# A nanobody against a TIGR03067 domain-containing protein from Gemmata

Target sequence: MRIPLLTVLTTIALVLAPARGADETTEKELKRFQGEWKVVELTKDGETRKRDKLKDQAWSFKGDKLVPLDNKDDVATIKIDPSKKPAALDIIDKSGDRVESIYKFTGDDKLTICGQTDGKRPTEFAAKKGSGAMLFVLERVKK

Starting nanobody, numbered sequentially along the chain: QVQLQESGGGLVQPGGSLRLSCAASGTVNGSHKMGWYRQAPGKERELVASISRRGRIRYAESVEGRFTISRDNVKNTLYLQMNSLKPEDTAMYYCRDSFDFSWGQGTQVTVSS

Folding the sequences together gives this model.
């Protein structure tokens, strides 16, 4: 009696496949940023300045880089987390200073960003008086 | 509105020194990244030196060891001490508050023998 039937405790090789869904979702969302965007509104300390007062400020997104077009040496790296509510955007300059922000798209051509330099990530798209937040409204530059 | 006013430019011989100042008005706390930039005729504006909110300093390679950036947060004033000046440093010098998208009007530095 007794077949030495090794019950195949085949070590179930843990699937080493990367978590592709999260990476792909983030990559797809990052593609929505790509291109040139003009700043059409800036709200700071409860006061809103519109495009004619913003001196043609524009931003270019290339891959994970944010380039201010009026100062191309001030390149930043962005990191996004579209799974958060509101969706998170970190802007990290060359010195390593991080602005923890939130973002939303309205259609394909309007982007809203809210952040502050010395504060926690905002929980709403507002720049109330005394909050230290800055609220940017951007529109995609058409070809 | 935040306004930035540069001063301290001028004509100097090679090897000389200048100190640039950038006074900010209307800036709350002056705690943003600030920097000095320069633009020579026919060239793009380039970074010379920057100081982050936390005090981290960067210099362009061409000026490192000769220029010193500093900031007085009480006076809301950014400084650039320029030593051992060369003809290649000739440019209009600007200050900038990077987060508030503010530029100054500029101050001319001319280094000529």
């Amino acid at each position: 009696m007794r077949i030495p039937l090794l019950t195949v405790l085949t070590t179930i090789a843990l699937v080493l496949a990367p978590a592709r869904g999260a990476d792909e979702t983030t990559e797809k969302e990052l593609k929505r940023f790509q291109g040139e965007w003009k700043v059409v509104e800036l709200t700071k300390d409860g006061e809103t300045r519109k495009r004619d007062k913003l001196k043609d400020q524009a931003w270019s997104f290339k891959g994970d880089k944010l380039v201010p077009l009026d100062n191309k040496d001030d390149v930043a790296t962005i990191k996004i987390d579209p799974s958060k509510k509101p969706a998170a955007l970190d802007i990290i300059d060359k010195s390593g200073d991080r602005v923890e922000s939130i973002y939303k798209f309205t259609g394909d051509d309007k982007l809203t960003i809210c952040g502050q330099t010395d504060g926690k990530r905002p929980t709403e798209f507002a720049a109330k008086k005394g909050s230290g937040a800055m609220l940017f409204v951007l529109e995609r530059v058409k070809k | 509105q935040v306004q930035l006013q540069e001063s301290g430019g001028g004509l100097v011989q090679p090897g000389g020194s200048l100190r640039l100042s950038c006074a900010a008005s209307g800036t709350v706390n002056g705690s943003h990244k600030m920097g000095w930039y320069r633009q020579a005729p026919g060239k793009e504006r380039e970074l010379v030196a920057s100081i982050s909110r936390r005090g981290r300093i960067r210099y362009a390679e061409s000026v490192e060891g000769r220029f010193t950036i500093s900031r007085d947060n009480v006076k809301n004033t950014l400084y650039l001490q320029m030593n051992s000046l060369k003809p290649e440093d000739t440019a209009m010098y600007y200050c900038r508050d990077s987060f508030d998208f503010s530029w100054g009007q500029g101050t001319q530095v001319t280094v000529s023998s």

All the structures and binding outcomes described here were computed by a model, and none was measured.

## The three CDR loops

The first candidate, Ser31 to Arg in the nanobody's CDR1, ranked about the same as the starting design. Neither could be placed reliably on the target, so there were no contacts to compare, and the start remained the running best.

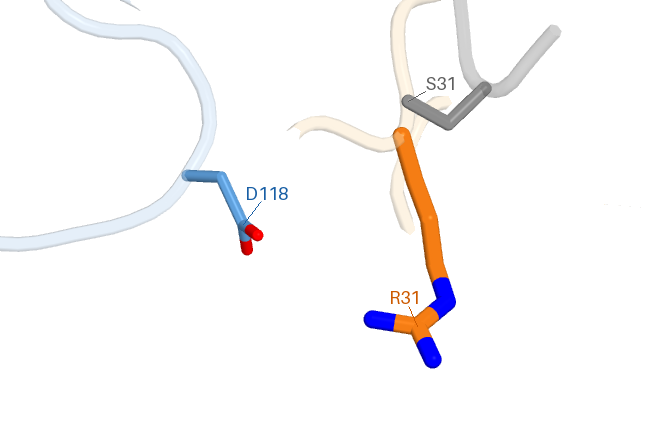
Ser31 to Arg with target Asp118, showing the old side chain in gray, the new one in orange and the target in blue. These views use one predicted model apiece and draw its polar contacts as dashes; some don't hold up in repeat predictions, and the text doesn't count them.

Phe99 to Pro, in CDR3, ranked worse. Proline removes an aromatic ring and constrains the backbone, but with the binding mode still uncertain, neither effect could be tied to the result.

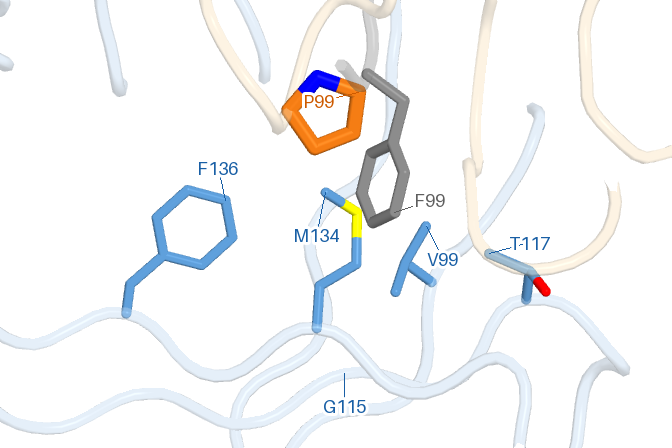
Phe99 to Pro, with target Val99, Thr117, Met134 and Phe136.

Combining Ser31 to Gly, Arg56 to Leu in CDR2 and Phe99 to Tyr left the ranking essentially unchanged. The nanobody again had no dependable position on the target, and the mutations were dropped.

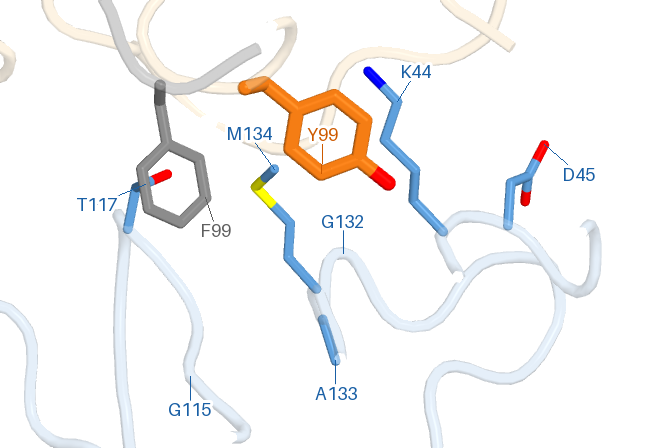
Phe99 to Tyr, with target Lys44, Asp45, Thr117 and Met134.

A candidate with Ser31 to Pro, Arg54 to Tyr and Arg56 to Asn ranked worse than the start. It stripped positive charge from CDR2, but its placement was too uncertain to suggest a cause.

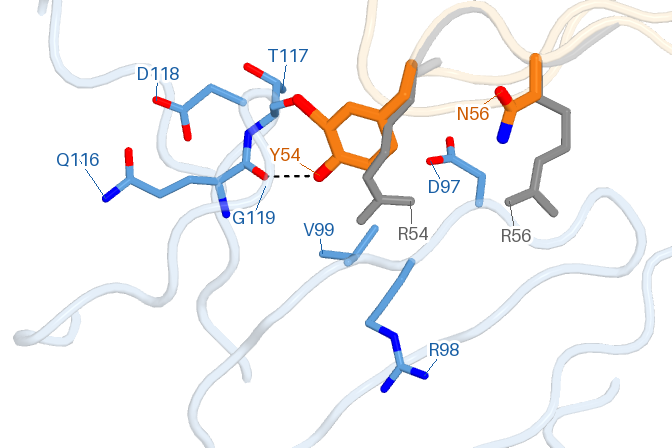
Arg54 to Tyr and Arg56 to Asn, with target Asp97, Arg98, Thr117 and Asp118, and the old binder laid onto the new pose.

## CDR2 and its neighboring loops

Arg58 to Glu, in CDR2, ranked far better and became the running best. The model now settled on a binding mode, yet Glu58 itself made no consistent contact with the target. Reversing the charge may have suited the nearby target Lys94, although the contacts did not explain the gain.

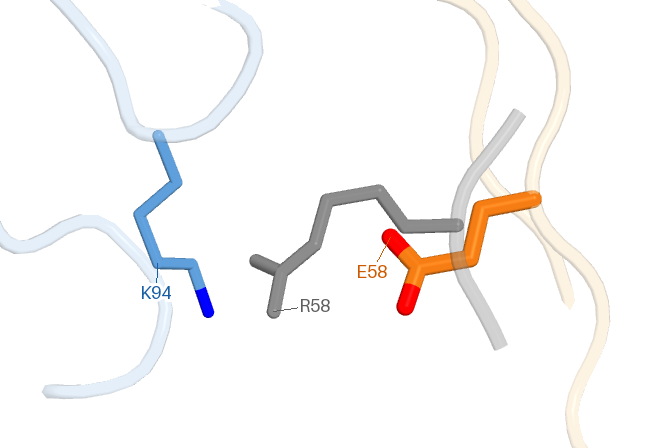
Arg58 to Glu, with target Lys94.

Together, Thr27 to Gln, Ser98 to Gly and Asp100 to Leu were expected to hurt binding badly. Binder Ser98 had hydrogen-bonded to target Asp74, which glycine only grazed. Binder Asp100 had formed a salt bridge with target Lys44, whereas leucine lay against target Leu42, Lys44, Met134 and Phe136. Position 27 made only marginal contact either way. The added hydrophobic contact apparently could not replace the lost polar pairings, though no single mutation could be blamed.

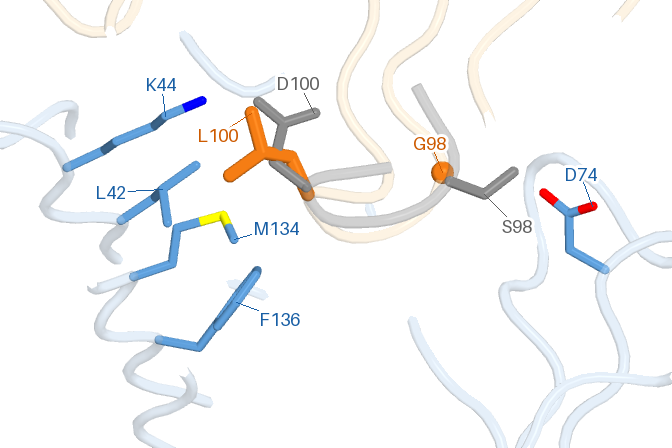
Asp100 to Leu and Ser98 to Gly, with target Leu42, Lys44, Asp74, Met134 and Phe136.

The candidate carrying Lys33 to Arg, Arg56 to Lys and Phe101 to Gly ranked better, and all three mutations were carried forward. Binder Lys33 had paired with target Asp74. The arginine instead formed a salt bridge with target Asp93 and a hydrogen bond to Ser95, despite lying against the like-charged Lys94. Binder Glu58 gained a salt bridge with that same lysine, while also coming close to target Asp73.

The other mutations gave up contacts. Binder position 56 lost its salt bridge to target Asp97 and its hydrogen bond to the Ser95 backbone, and position 101 no longer rested on target Trp59 and Pro68. The new charge pairs may have outweighed these losses, but the credit belonged to the set.

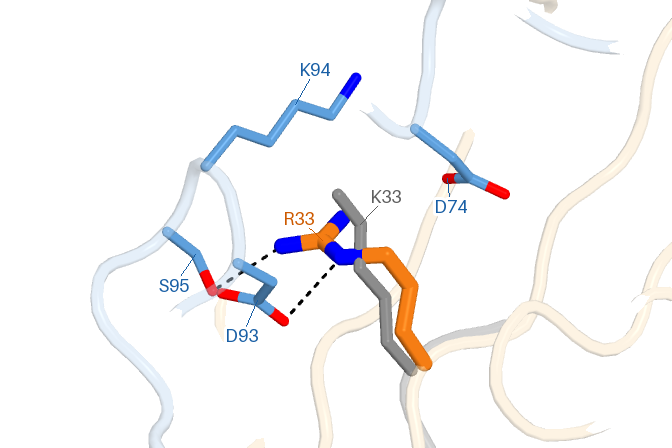
Lys33 to Arg, with target Asp74, Asp93, Lys94 and Ser95.

## CDR1 and CDR3 at the target surface

Ser31 to Arg, tried again on this background, ranked better and joined the running best. Serine had only brushed target Thr117, while the longer arginine lay against it. Binder Val28 also gained contact with target Thr117 and Gly132, and framework Gln3 hydrogen-bonded to target Lys44. A mutation that had made no difference at the start was now expected to help, perhaps because CDR1 had a defined surface to settle against.

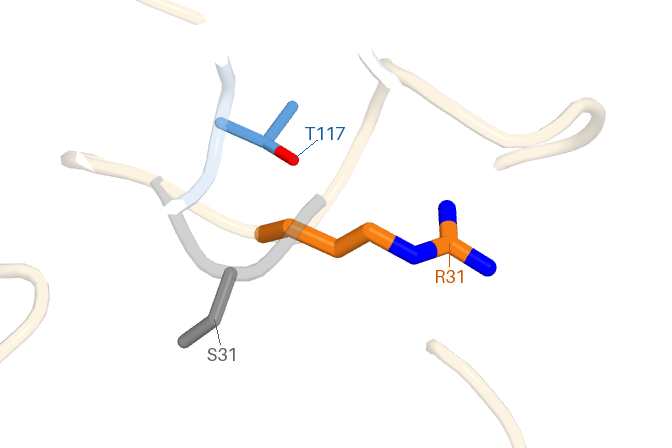
Ser31 to Arg, with target Thr117.

With Val28 to Ile, Arg53 to Lys and Phe99 to Glu, the ranking became far worse. Binder Phe99 had covered target Val99, Gln116, Thr117 and Met134. Glutamate hydrogen-bonded to Thr117, but brought a negative charge onto this uncharged patch and close to target Asp93. Binder Ile28 lost the valine's contacts, and Thr27 lost its hydrogen bonds to target Asp45. A new salt bridge from binder Lys53 to target Asp118 evidently did not compensate.

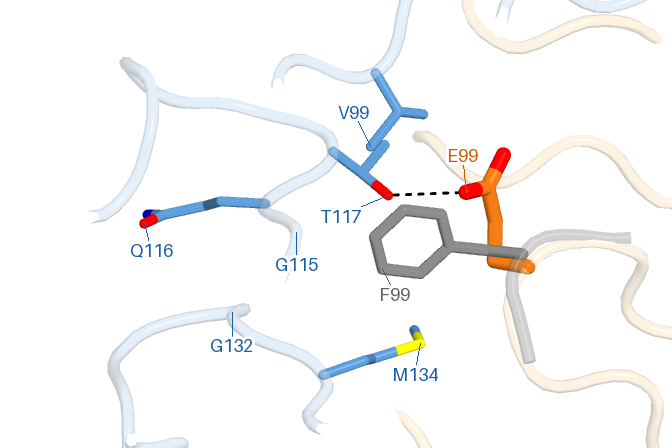
Phe99 to Glu, with target Val99, Gln116, Thr117 and Met134.

On its own, Thr27 to Ile was expected to hurt. The binder's threonine had hydrogen-bonded to target Asp45 through its backbone and side chain, and had touched Gly130. Isoleucine merely skimmed target Lys44, and binder Arg31 came away from target Thr117. Both side chains are beta-branched, so the missing hydroxyl was a likely cause, although isoleucine is also larger.

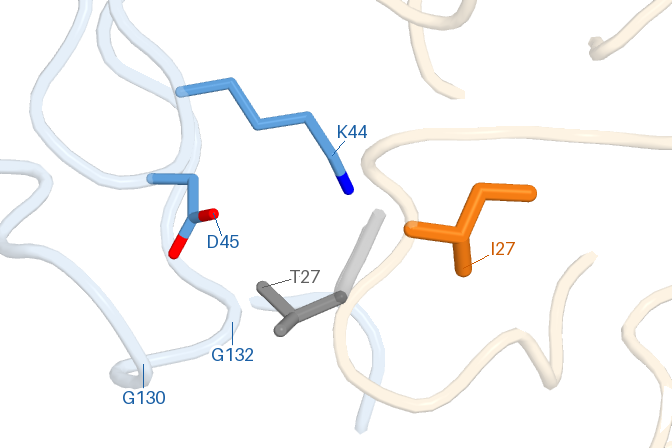
Thr27 to Ile, with target Lys44, Asp45, Gly130 and Gly132.

Arg33 to Tyr also ranked worse than the running best. The ring lay along target Asp93, Lys94 and Ser95, but the salt bridge to Asp93 and the hydrogen bond to Ser95 disappeared. Binder Val28 and Arg31 lost contact with target Thr117, while Arg53 gained it. Covering this polar surface seemed to be worth less than pairing with it.

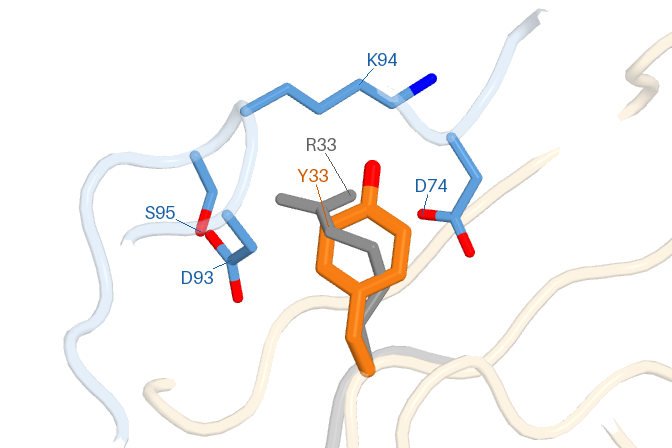
Arg33 to Tyr, with target Asp74, Asp93, Lys94 and Ser95.

The combination of Asn29 to Tyr, Arg96 to Ala and Phe99 to Ile ranked far worse. The model could no longer place the nanobody reliably. Binder Asn29 had hydrogen-bonded to target Lys44, binder Arg96 had formed salt bridges with target Asp70 and Asp74, and binder Phe99 had covered the patch around target Met134. Disturbing these separate anchors at once plausibly undid the binding mode, but their shares could not be separated.

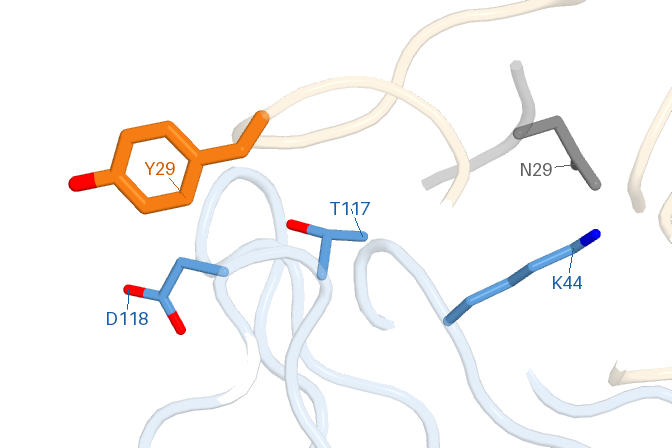
Asn29 to Tyr, with target Lys44, Thr117 and Asp118, and the variant laid onto the earlier design's pose.

Asp100 to Trp, a single mutation, was expected to hurt severely. The binder's aspartate had paired with target Lys44, touched Met134 and hydrogen-bonded through its backbone to Gln57. Tryptophan exchanged the polar links for contact with target Ile91, Val99, Met134 and Phe136. Binder Phe99 picked up target Trp59 and Leu66, and binder Thr27 let go of target Asp45. The bulky ring appeared to rearrange the interface at the expense of its polar anchors.

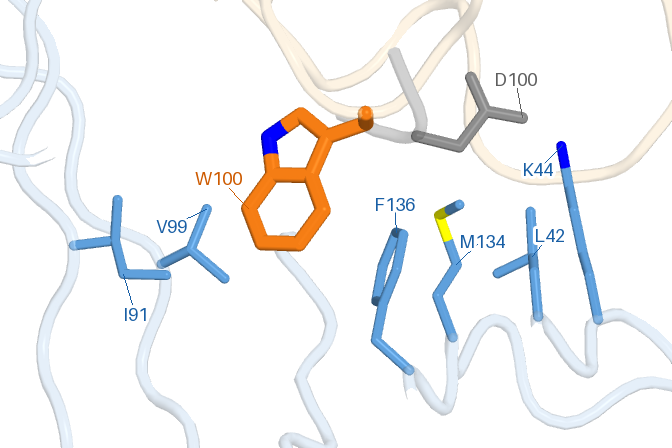
Asp100 to Trp, with target Lys44, Ile91, Val99, Met134 and Phe136.

Changing Arg33 to His gave a candidate that ranked worse. Histidine hydrogen-bonded to target Asp93 and still touched Lys94, but made neither the salt bridge nor the bond to Ser95. Binder Val28 also slipped off target Lys44 and Thr117. Like tyrosine, the shorter and mostly neutral histidine suggested that arginine's charge and reach mattered here.

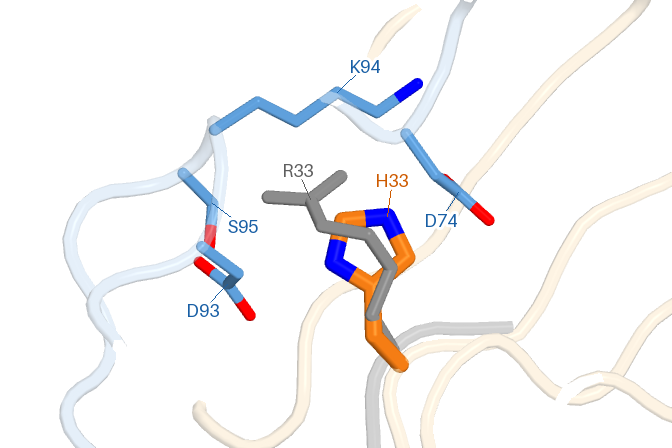
Arg33 to His, with target Asp74, Asp93, Lys94 and Ser95.

Arg96 to Tyr, Phe99 to His and Asp100 to Leu, all in CDR3, together ranked far worse. Binder Tyr96 hydrogen-bonded to target Asp74 but could not reproduce the arginine's salt bridges. His99 and Leu100 kept contact only with target Met134, so the pairing with Lys44 was gone again. Binder Gln3 and Thr27 lost their hydrogen bonds too, suggesting that the effects spread beyond the mutated loop.

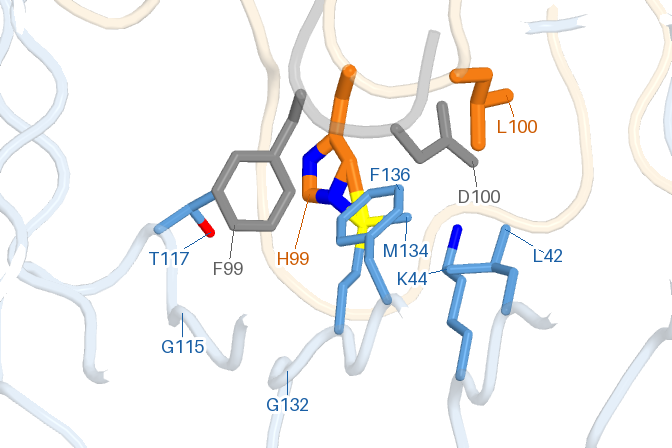
Phe99 to His and Asp100 to Leu, with target Leu42, Lys44, Thr117, Met134 and Phe136.

The charge reversal Asp100 to Arg was expected to hurt greatly. Arginine retained the backbone bond to target Gln57 and the contact with Met134, but put a positive charge beside Lys44. Binder Gln3 lost its bond to that lysine, and Thr27 loosened from target Asp45. Every replacement tried at position 100 had forfeited the salt bridge, which pointed to negative charge as the important feature.

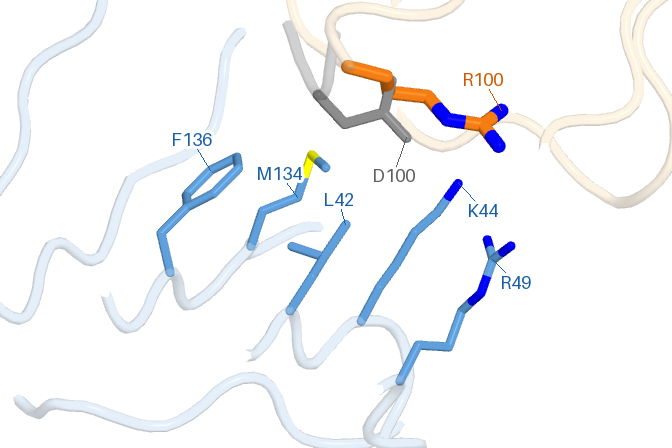
Asp100 to Arg, with target Leu42, Lys44, Arg49, Met134 and Phe136.

A candidate bearing Val28 to Ser, Arg31 to Asn and His32 to Phe ranked worse. Binder Val28 and Arg31 had both leaned on target Thr117, and neither smaller replacement held a lasting contact. Phe32 touched target Val99 and Thr117 but lacked the histidine's hydrogen bond to the Thr117 backbone. A looser fit of CDR1 as a whole was the likely explanation.

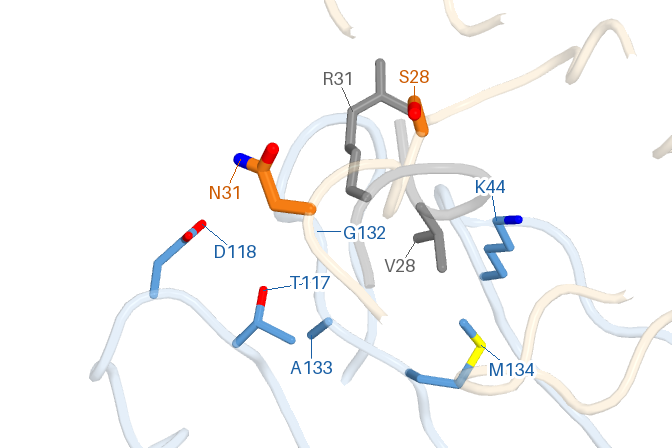
Val28 to Ser and Arg31 to Asn, with target Lys44, Thr117, Asp118 and Gly132.

For Gly26 to Lys, the ranking was worse. The binder's glycine had been in faint contact with target Asp45, and lysine found no steady partner despite that nearby acid. Binder Thr27 lost its hydrogen bonds to Asp45, and Val28 left target Gly132. Glycine may have allowed a backbone shape that held its neighbors in place.

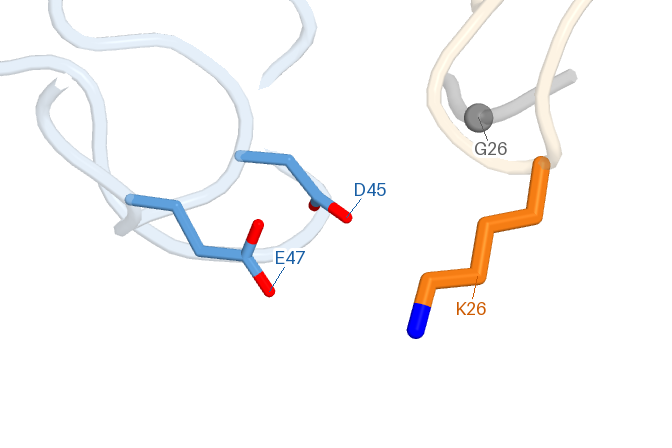
Gly26 to Lys, with target Asp45 and Glu47.

## The whole interface

The best design overall carried Ser31 to Arg, Lys33 to Arg, Arg56 to Lys, Arg58 to Glu and Phe101 to Gly. It ranked far better than the start, and its interface was predicted with confidence.

Final sequence: QVQLQESGGGLVQPGGSLRLSCAASGTVNGRHRMGWYRQAPGKERELVASISRRGKIEYAESVEGRFTISRDNVKNTLYLQMNSLKPEDTAMYYCRDSFDGSWGQGTQVTVSS

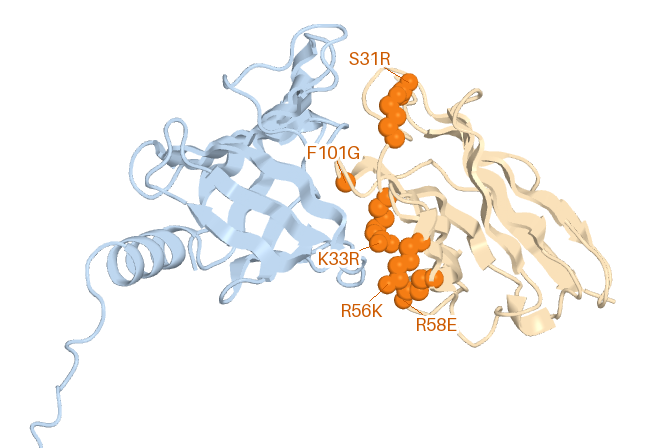
The final complex, with the target in pale blue, the binder in pale orange and the side chains that differ from the start as orange spheres.

The predictions favor a binder that matches this target's charges locally. Single mutations support Asp100 opposite target Lys44, Arg33 reaching target Asp93 and Ser95, and Glu58, which ended up paired with target Lys94. In CDR1 they favor a flexible Gly26, the hydroxyl of Thr27 at target Asp45, and the long Arg31 against target Thr117.

Other preferences rest mainly on modelled contacts and combined mutations. These are binder Arg96 and Ser98 at the acidic patch of target Asp70 and Asp74, the aromatic Phe99 over target Val99 and Met134, and Val28 and His32 beside target Thr117. Binder Ser52, Arg53 and Arg54 gather around target Asp97, and framework Tyr37 hydrogen-bonds to target Asn71 and Asp73.

The predictions argue against bulk or positive charge at binder position 100, neutral rings at 33, and trading salt bridges or hydrogen bonds for extra hydrophobic contact. They also disfavor mutations that pull CDR1 away from target Asp45 and Thr117, even when made in another loop.